The target is an archaeal ribosomal protein, L22 of the 50S subunit from Thermoproteaceae, or possibly one domain of it. Its site is a mostly helical surface where hydrophobic side chains lie among many arginines, with a short loop at one edge.

Target sequence: MPSPLVLHRLLAVRSLALRRGVWFRVRPAARALIDAVIIHLRRGGRVKSPALIDALKRAVEEALSLAAPLRVKAKALGYAIAAKLGITVDEERAIALGIQWINTPKRYRGEMLLTWTVAP

The binder is a miniprotein of 67 residues that lays two helices against this surface.

Starting sequence: SIRELYREFLREYERDLPKTYEVYLALRKDDGLDDEESPEEVFREFLRDYEDEYLRDFREEARGVLQ

Computed backbone of the complex, before any changes:
Amino acid sequence: MPSPLVLHRLLAVRSLALRRGVWFRVRPAARALIDAVIIHLRRGGRVKSPALIDALKRAVEEALSLAAPLRVKAKALGYAIAAKLGITVDEERAIALGIQWINTPKRYRGEMLLTWTVAP
Amino acid sequence: SIRELYREFLREYERDLPKTYEVYLALRKDDGLDDEESPEEVFREFLRDYEDEYLRDFREEARGVLQ
């Protein structure tokens, strides 16, 4: 189960939205879902329902749409990093990588990139 | 001001709490975990985690601004 990957994506999206001052412009139901899922996943839980998964995707898309154009920069950066690492990523993975890079302090970036070379 | 930003953040955190907890309970039920702990224990643990997530993000983003 790729719970660690989903958790990392949710944390990156929330952190990005907070840093850009747009998190509280996300609809309350979407914020609640993202936060609840983060907590549930940290405790080892799973999201099984297709309806909940679909709702989560929409909530993430809303948060990211408010954070554009940083999403555009994150995509470009993510593809560039993936190319340097020699890994292939789709658009969604490229954005996640770029966001994670931007949000990772310089001294921890090497460690963060290693996690991508093992489980992209 | 920085104090006003921090107070606004706390107000949003508190306002969001009831809805977030409701969704969390639904996630636990969907996952089949709703029978294992008392309601009081579940809430206490949730509150601890919820506070940690919000305060961590606020502290990280505001670190260079707070004095």

Every effect is drawn from a comparison of predicted complexes, so structures and outcomes alike are computed, not measured. Each variant is built on and compared with the reference, the best design so far, which initially is the starting sequence.

L27Q is strongly disfavored by the calculation. In the binder's first helix, Leu27 rests against target Ala36, Val37 and His40. With glutamine, the model finds no reliable way to place the binder, which suggests that this largely nonpolar patch is a poor home for an amide.

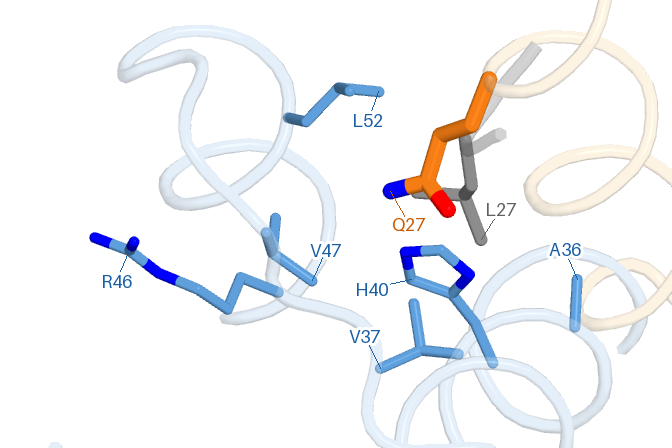
L27Q laid onto the reference pose near target Ala36, Val37 and His40, with the old side chain gray, the new one orange and target residues blue. Dashes in these pictures mark polar contacts in a single prediction; some don't hold up in repeat predictions, and the text doesn't count them.

L27S is predicted to be harmful. Serine still reaches target His40 but loses Ala36 and Val37. A new hydrogen bond from binder Asp30 to target Ser49 apparently cannot make up for the lost hydrophobic packing, and leucine stays.

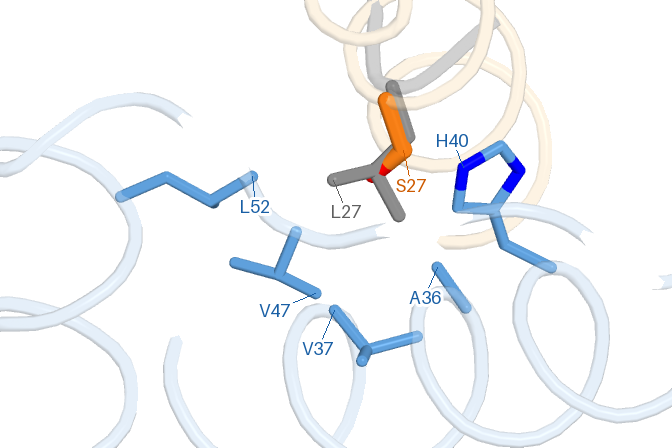
L27S, with target Ala36, Val37 and His40.

With D16K/Y24Q/E53M/D57E, computed binding falls sharply. In the first helix, Lys16 replaces a salt bridge to target Arg31 with a meeting of like charges, and Gln24 keeps target Ile39 but loses His40. In the second, Met53 trades salt bridges to target Arg14 and Arg42 for packing on Arg14, Asp35, Ile38 and Ile39, while Glu57 preserves the aspartate's contacts. Poorer charge pairing is a plausible cause, though no single change can be blamed.

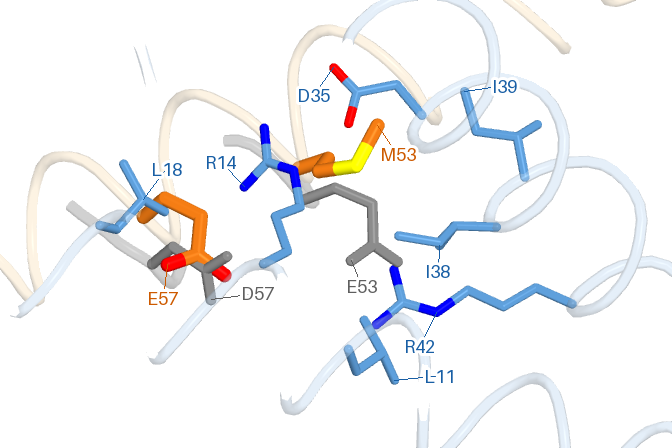
E53M and D57E, with target Arg14, Leu18, Ile38, Ile39 and Arg42.

R15K is favored by the calculation and becomes the reference. Arg15, in the binder's first helix, lies close to target Arg31, whereas lysine makes no lasting contact with the target. The charge is unchanged, but moving it away probably eases repulsion. Binder Leu27 also gains packing on target Val47.

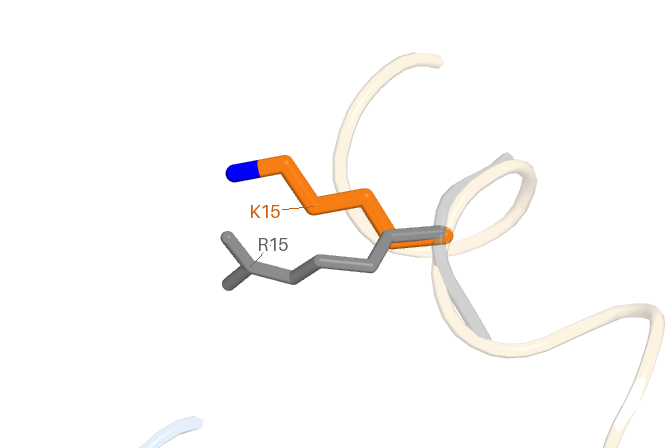
R15K, with no target residue near enough to draw.

D30M is less likely to bind, by the model. Asp30, in the binder's first helix, hydrogen bonds to the backbone of target Lys48 and Ser49 and packs on Ser49 and Leu52. Methionine only grazes the latter pair, the binder shifts, and its Asp31 loses a salt bridge to target Lys48. The exposed loop backbone seems to need a polar partner.

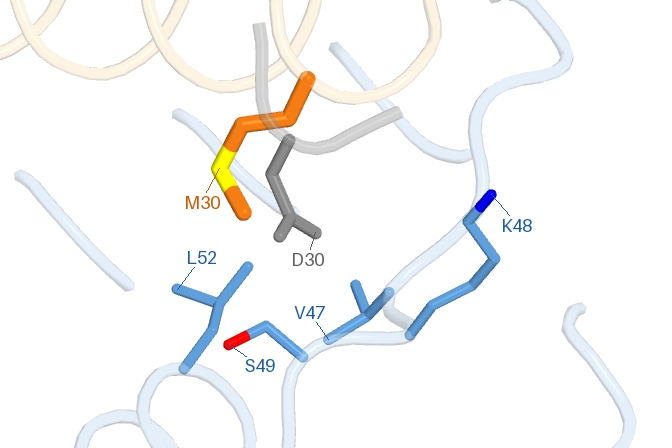
D30M, with target Lys48, Ser49 and Leu52.

E45K is predicted to be deleterious. Glu45, in the binder's second helix, packs on target Arg43 and forms a salt bridge with it; lysine holds no stable contact. The binder moves, its Leu27 leaving target Val47 and its Asp30 losing the backbone of Lys48. Both the lost charge pair and the displacement may contribute.

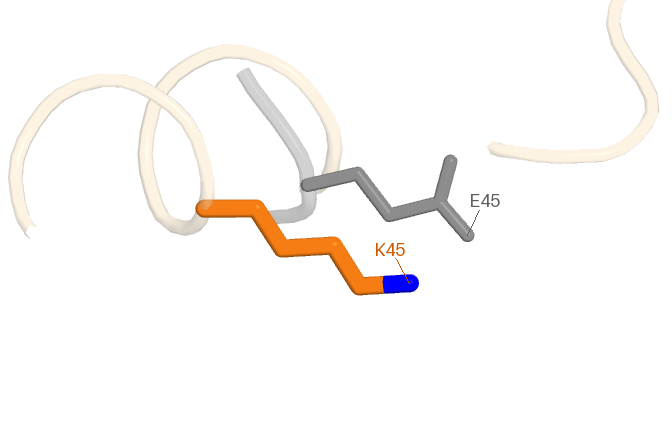
E45K, with the old binder laid onto the new pose and no target residue near enough to draw.

F9A/Y24M/L27E/L33F is predicted to be very harmful. It removes the binder rings that pack on target Leu18 (Phe9) and on Ile39 and His40 (Tyr24), puts a charge at the hydrophobic contact of Leu27, and enlarges a binder loop residue that only brushes target His40. No dependable pose emerges. Glu27 is a suspect, given the earlier polar replacements, but its effect is not isolated.

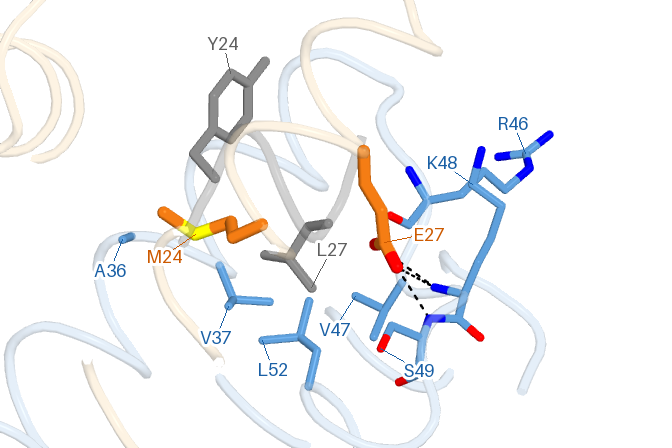
L27E and Y24M, with target Ala36, Val37, Val47 and Leu52.

E45D lowers computed binding. The shorter acid keeps both the packing and the salt bridge with target Arg43, while binder Glu53 stops packing on target Arg42. These contacts do not clearly explain the decline, but retaining the charge is evidently not enough.

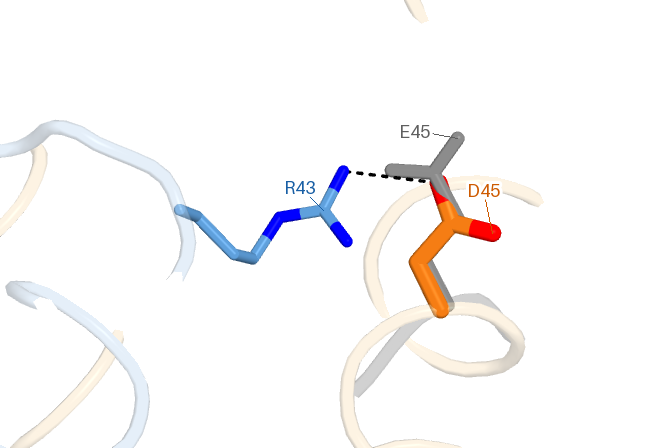
E45D and target Arg43, with the old binder laid onto the new pose.

D31N is disfavored by the calculation. Asp31, in the binder's first helix, hydrogen bonds to target His40 and the backbone of Arg46, packs on both residues, and forms a salt bridge with Lys48. Neutral asparagine keeps the backbone bond and the packing on His40, but loses the rest. The pose shifts, and neighboring binder Asp30 gives up its bonds to the loop backbone.

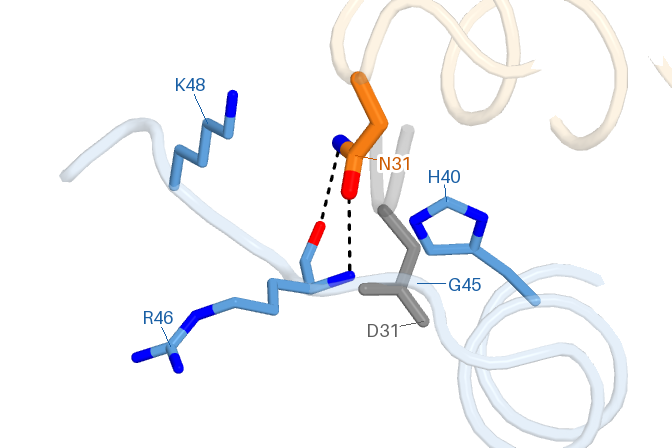
D31N with target His40, Arg46 and Lys48, the old binder laid onto the new pose.

D31E is likewise predicted to be harmful. Glutamate keeps the Arg46 backbone bond and adds packing on target Gly45, yet it too loses the His40 hydrogen bond and the Lys48 salt bridge, and binder Asp30 again releases the loop backbone. Taken with asparagine, this suggests that the position needs both the charge and the short reach of aspartate.

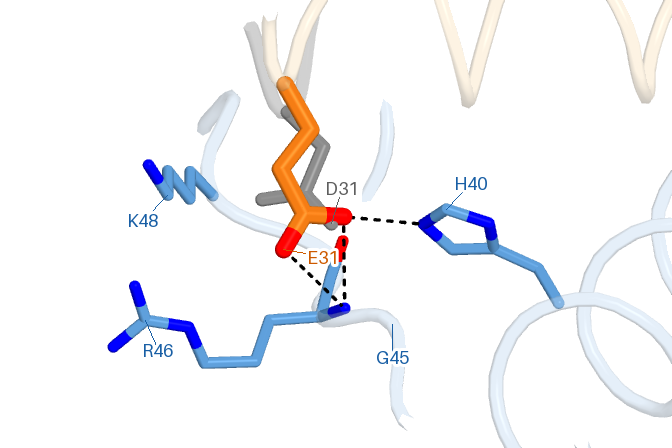
D31E, with target His40, Gly45, Arg46 and Lys48.

For E61D, computed binding goes down. Glu61, in the binder's second helix, packs on target Leu18, whereas aspartate makes only glancing contact with Leu18 and Arg19. Binder Leu27 also loses target Val47. The shorter side chain probably offers too little nonpolar surface to cover the leucine.

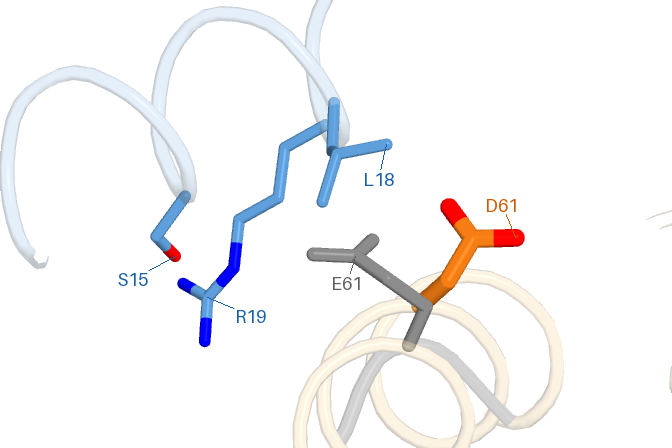
E61D, with target Ser15, Leu18 and Arg19.

E45K/L47K/D57S/E61Y is predicted to be beneficial, and all four changes, each in the second helix, enter the reference. Ser57 replaces a salt bridge to target Arg14 with a hydrogen bond and still packs on Leu18. Tyr61 offers Leu18 an aromatic ring, and binder Glu60 gains packing on target Ser15 and Leu18. Lys45 lies against target Arg43 despite their like charges, while position 47 has no persistent target contact before or after. Better coverage of Leu18 may explain the gain, but no change can be credited separately. E45K, disfavored alone, may simply be carried by the others.

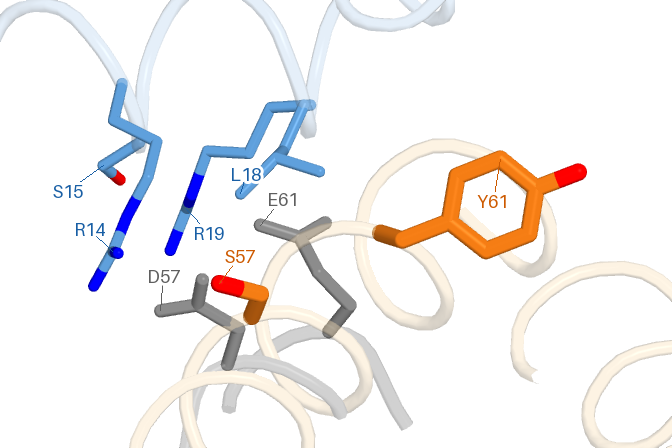
D57S and E61Y, with target Arg14, Ser15, Leu18 and Arg19.

F9V makes binding less likely, by the model. Phe9, in the binder's first helix, spans target Leu18 and Phe24, but valine reaches only Phe24. Although binder Tyr61 gains contact with target Phe24, binder Glu53 loses packing on target Ile39 and Arg42. A small hydrophobic side chain appears unable to replace the ring.

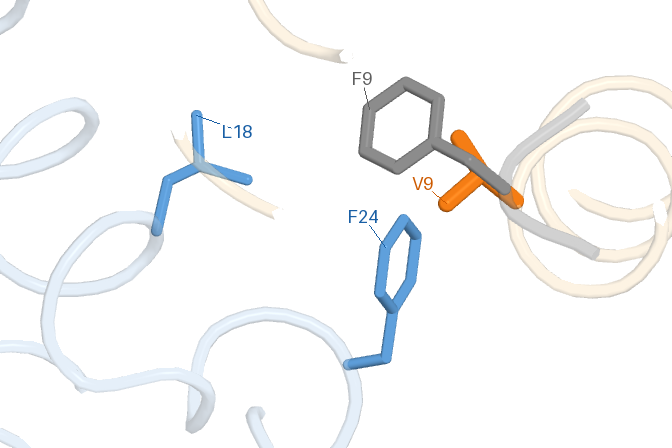
F9V, with target Leu18 and Phe24.

With Y54M, computed binding goes up, and the variant becomes the reference. Neither tyrosine nor methionine at this position in the second helix makes sustained contact with the target, so the contacts leave the gain unexplained. An effect on the binder's own packing is possible.

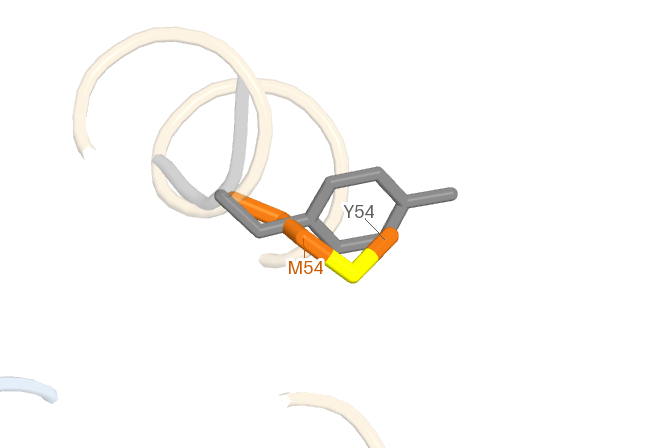
Y54M, with the old binder laid onto the new pose and no target residue near enough to draw.

R63M is predicted to be neutral. Arg63, in the binder's second helix, just skims target Arg19; methionine packs on that residue, as binder Glu60 now does too. The added contact brings no clear benefit, and the reference keeps arginine.

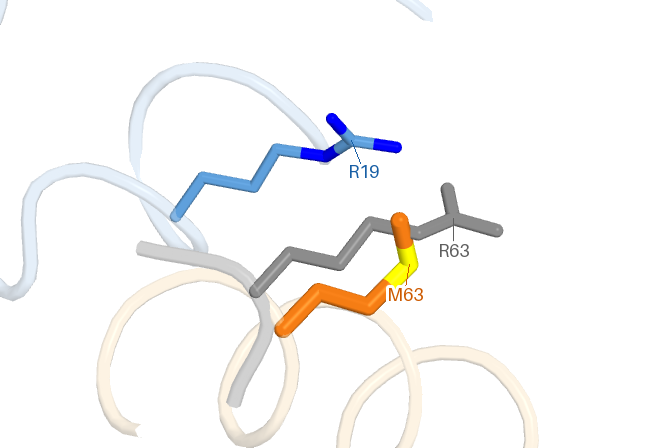
R63M, with target Arg19.

Y13K leaves computed binding about the same and is not adopted. Tyr13, in the binder's first helix, packs on target Phe24 and hydrogen bonds to Asp35. Lysine keeps the packing and forms a salt bridge with Asp35, so its hydrocarbon stem and charged tip seem to stand in for the ring and hydroxyl.

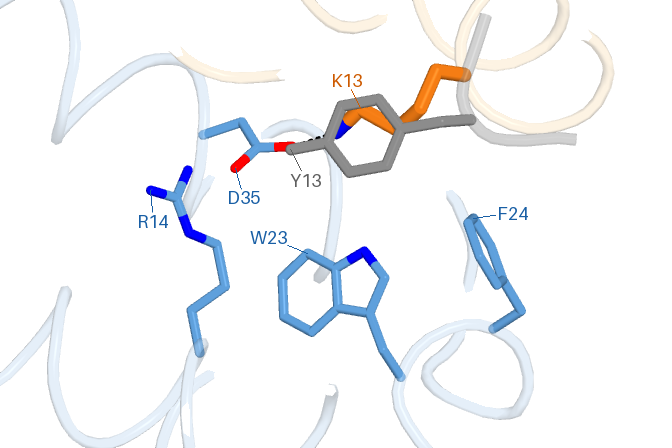
Y13K, with target Phe24 and Asp35.

Y13F is predicted to be harmless, with no gain, so tyrosine remains. Phenylalanine cannot hydrogen bond to target Asp35 and only lightly contacts it and Phe24, while binder Asp16 comes near the like charge of target Asp35. The interface seems to depend little on the tyrosine's hydrogen bond.

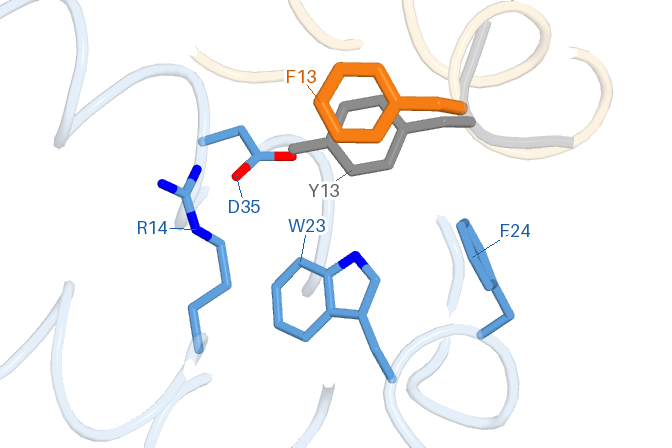
Y13F, with target Phe24 and Asp35.

The best design overall carries R15K/E45K/L47K/Y54M/D57S/E61Y. The calculation favors it over the start by a wide margin and models its interface with confidence.

Final sequence: SIRELYREFLREYEKDLPKTYEVYLALRKDDGLDDEESPEEVFRKFKRDYEDEMLRSFREYARGVLQ

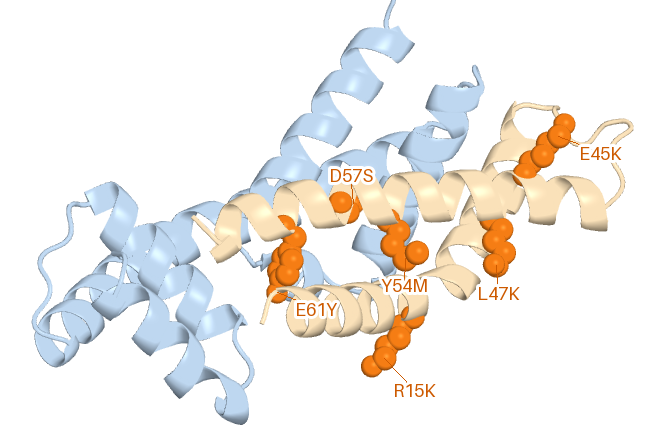
The whole final complex, with the target pale blue, the binder pale orange and side chains that differ from the start as orange spheres.

For this target, the predictions favor hydrophobic packing bordered by precisely placed acids. Binder position 27 suits a leucine against target Ala36, Val37, His40 and Val47, and position 9 a large ring spanning target Leu18 and Phe24. Binder positions 30 and 31 suit aspartates that engage the target loop from Arg46 to Ser49, with Asp31 also bonding to His40. Ser57 and Tyr61 on the binder cover target Leu18, though they are favored only as part of a group. The modelled interface also retains binder Tyr24, Phe46 and Tyr50 on target Ile39, and binder Asp16, Asp49, Glu53 and Glu60 paired with target arginines, none of them tested singly.

The calculation prefers lysine to arginine at binder position 15 and methionine to tyrosine at 54, and allows latitude at 13 and 63. It argues against polar side chains at 27, a smaller one at 9, aspartate at 45 or 61, and replacing either loop-binding aspartate, even with a close chemical relative at 31.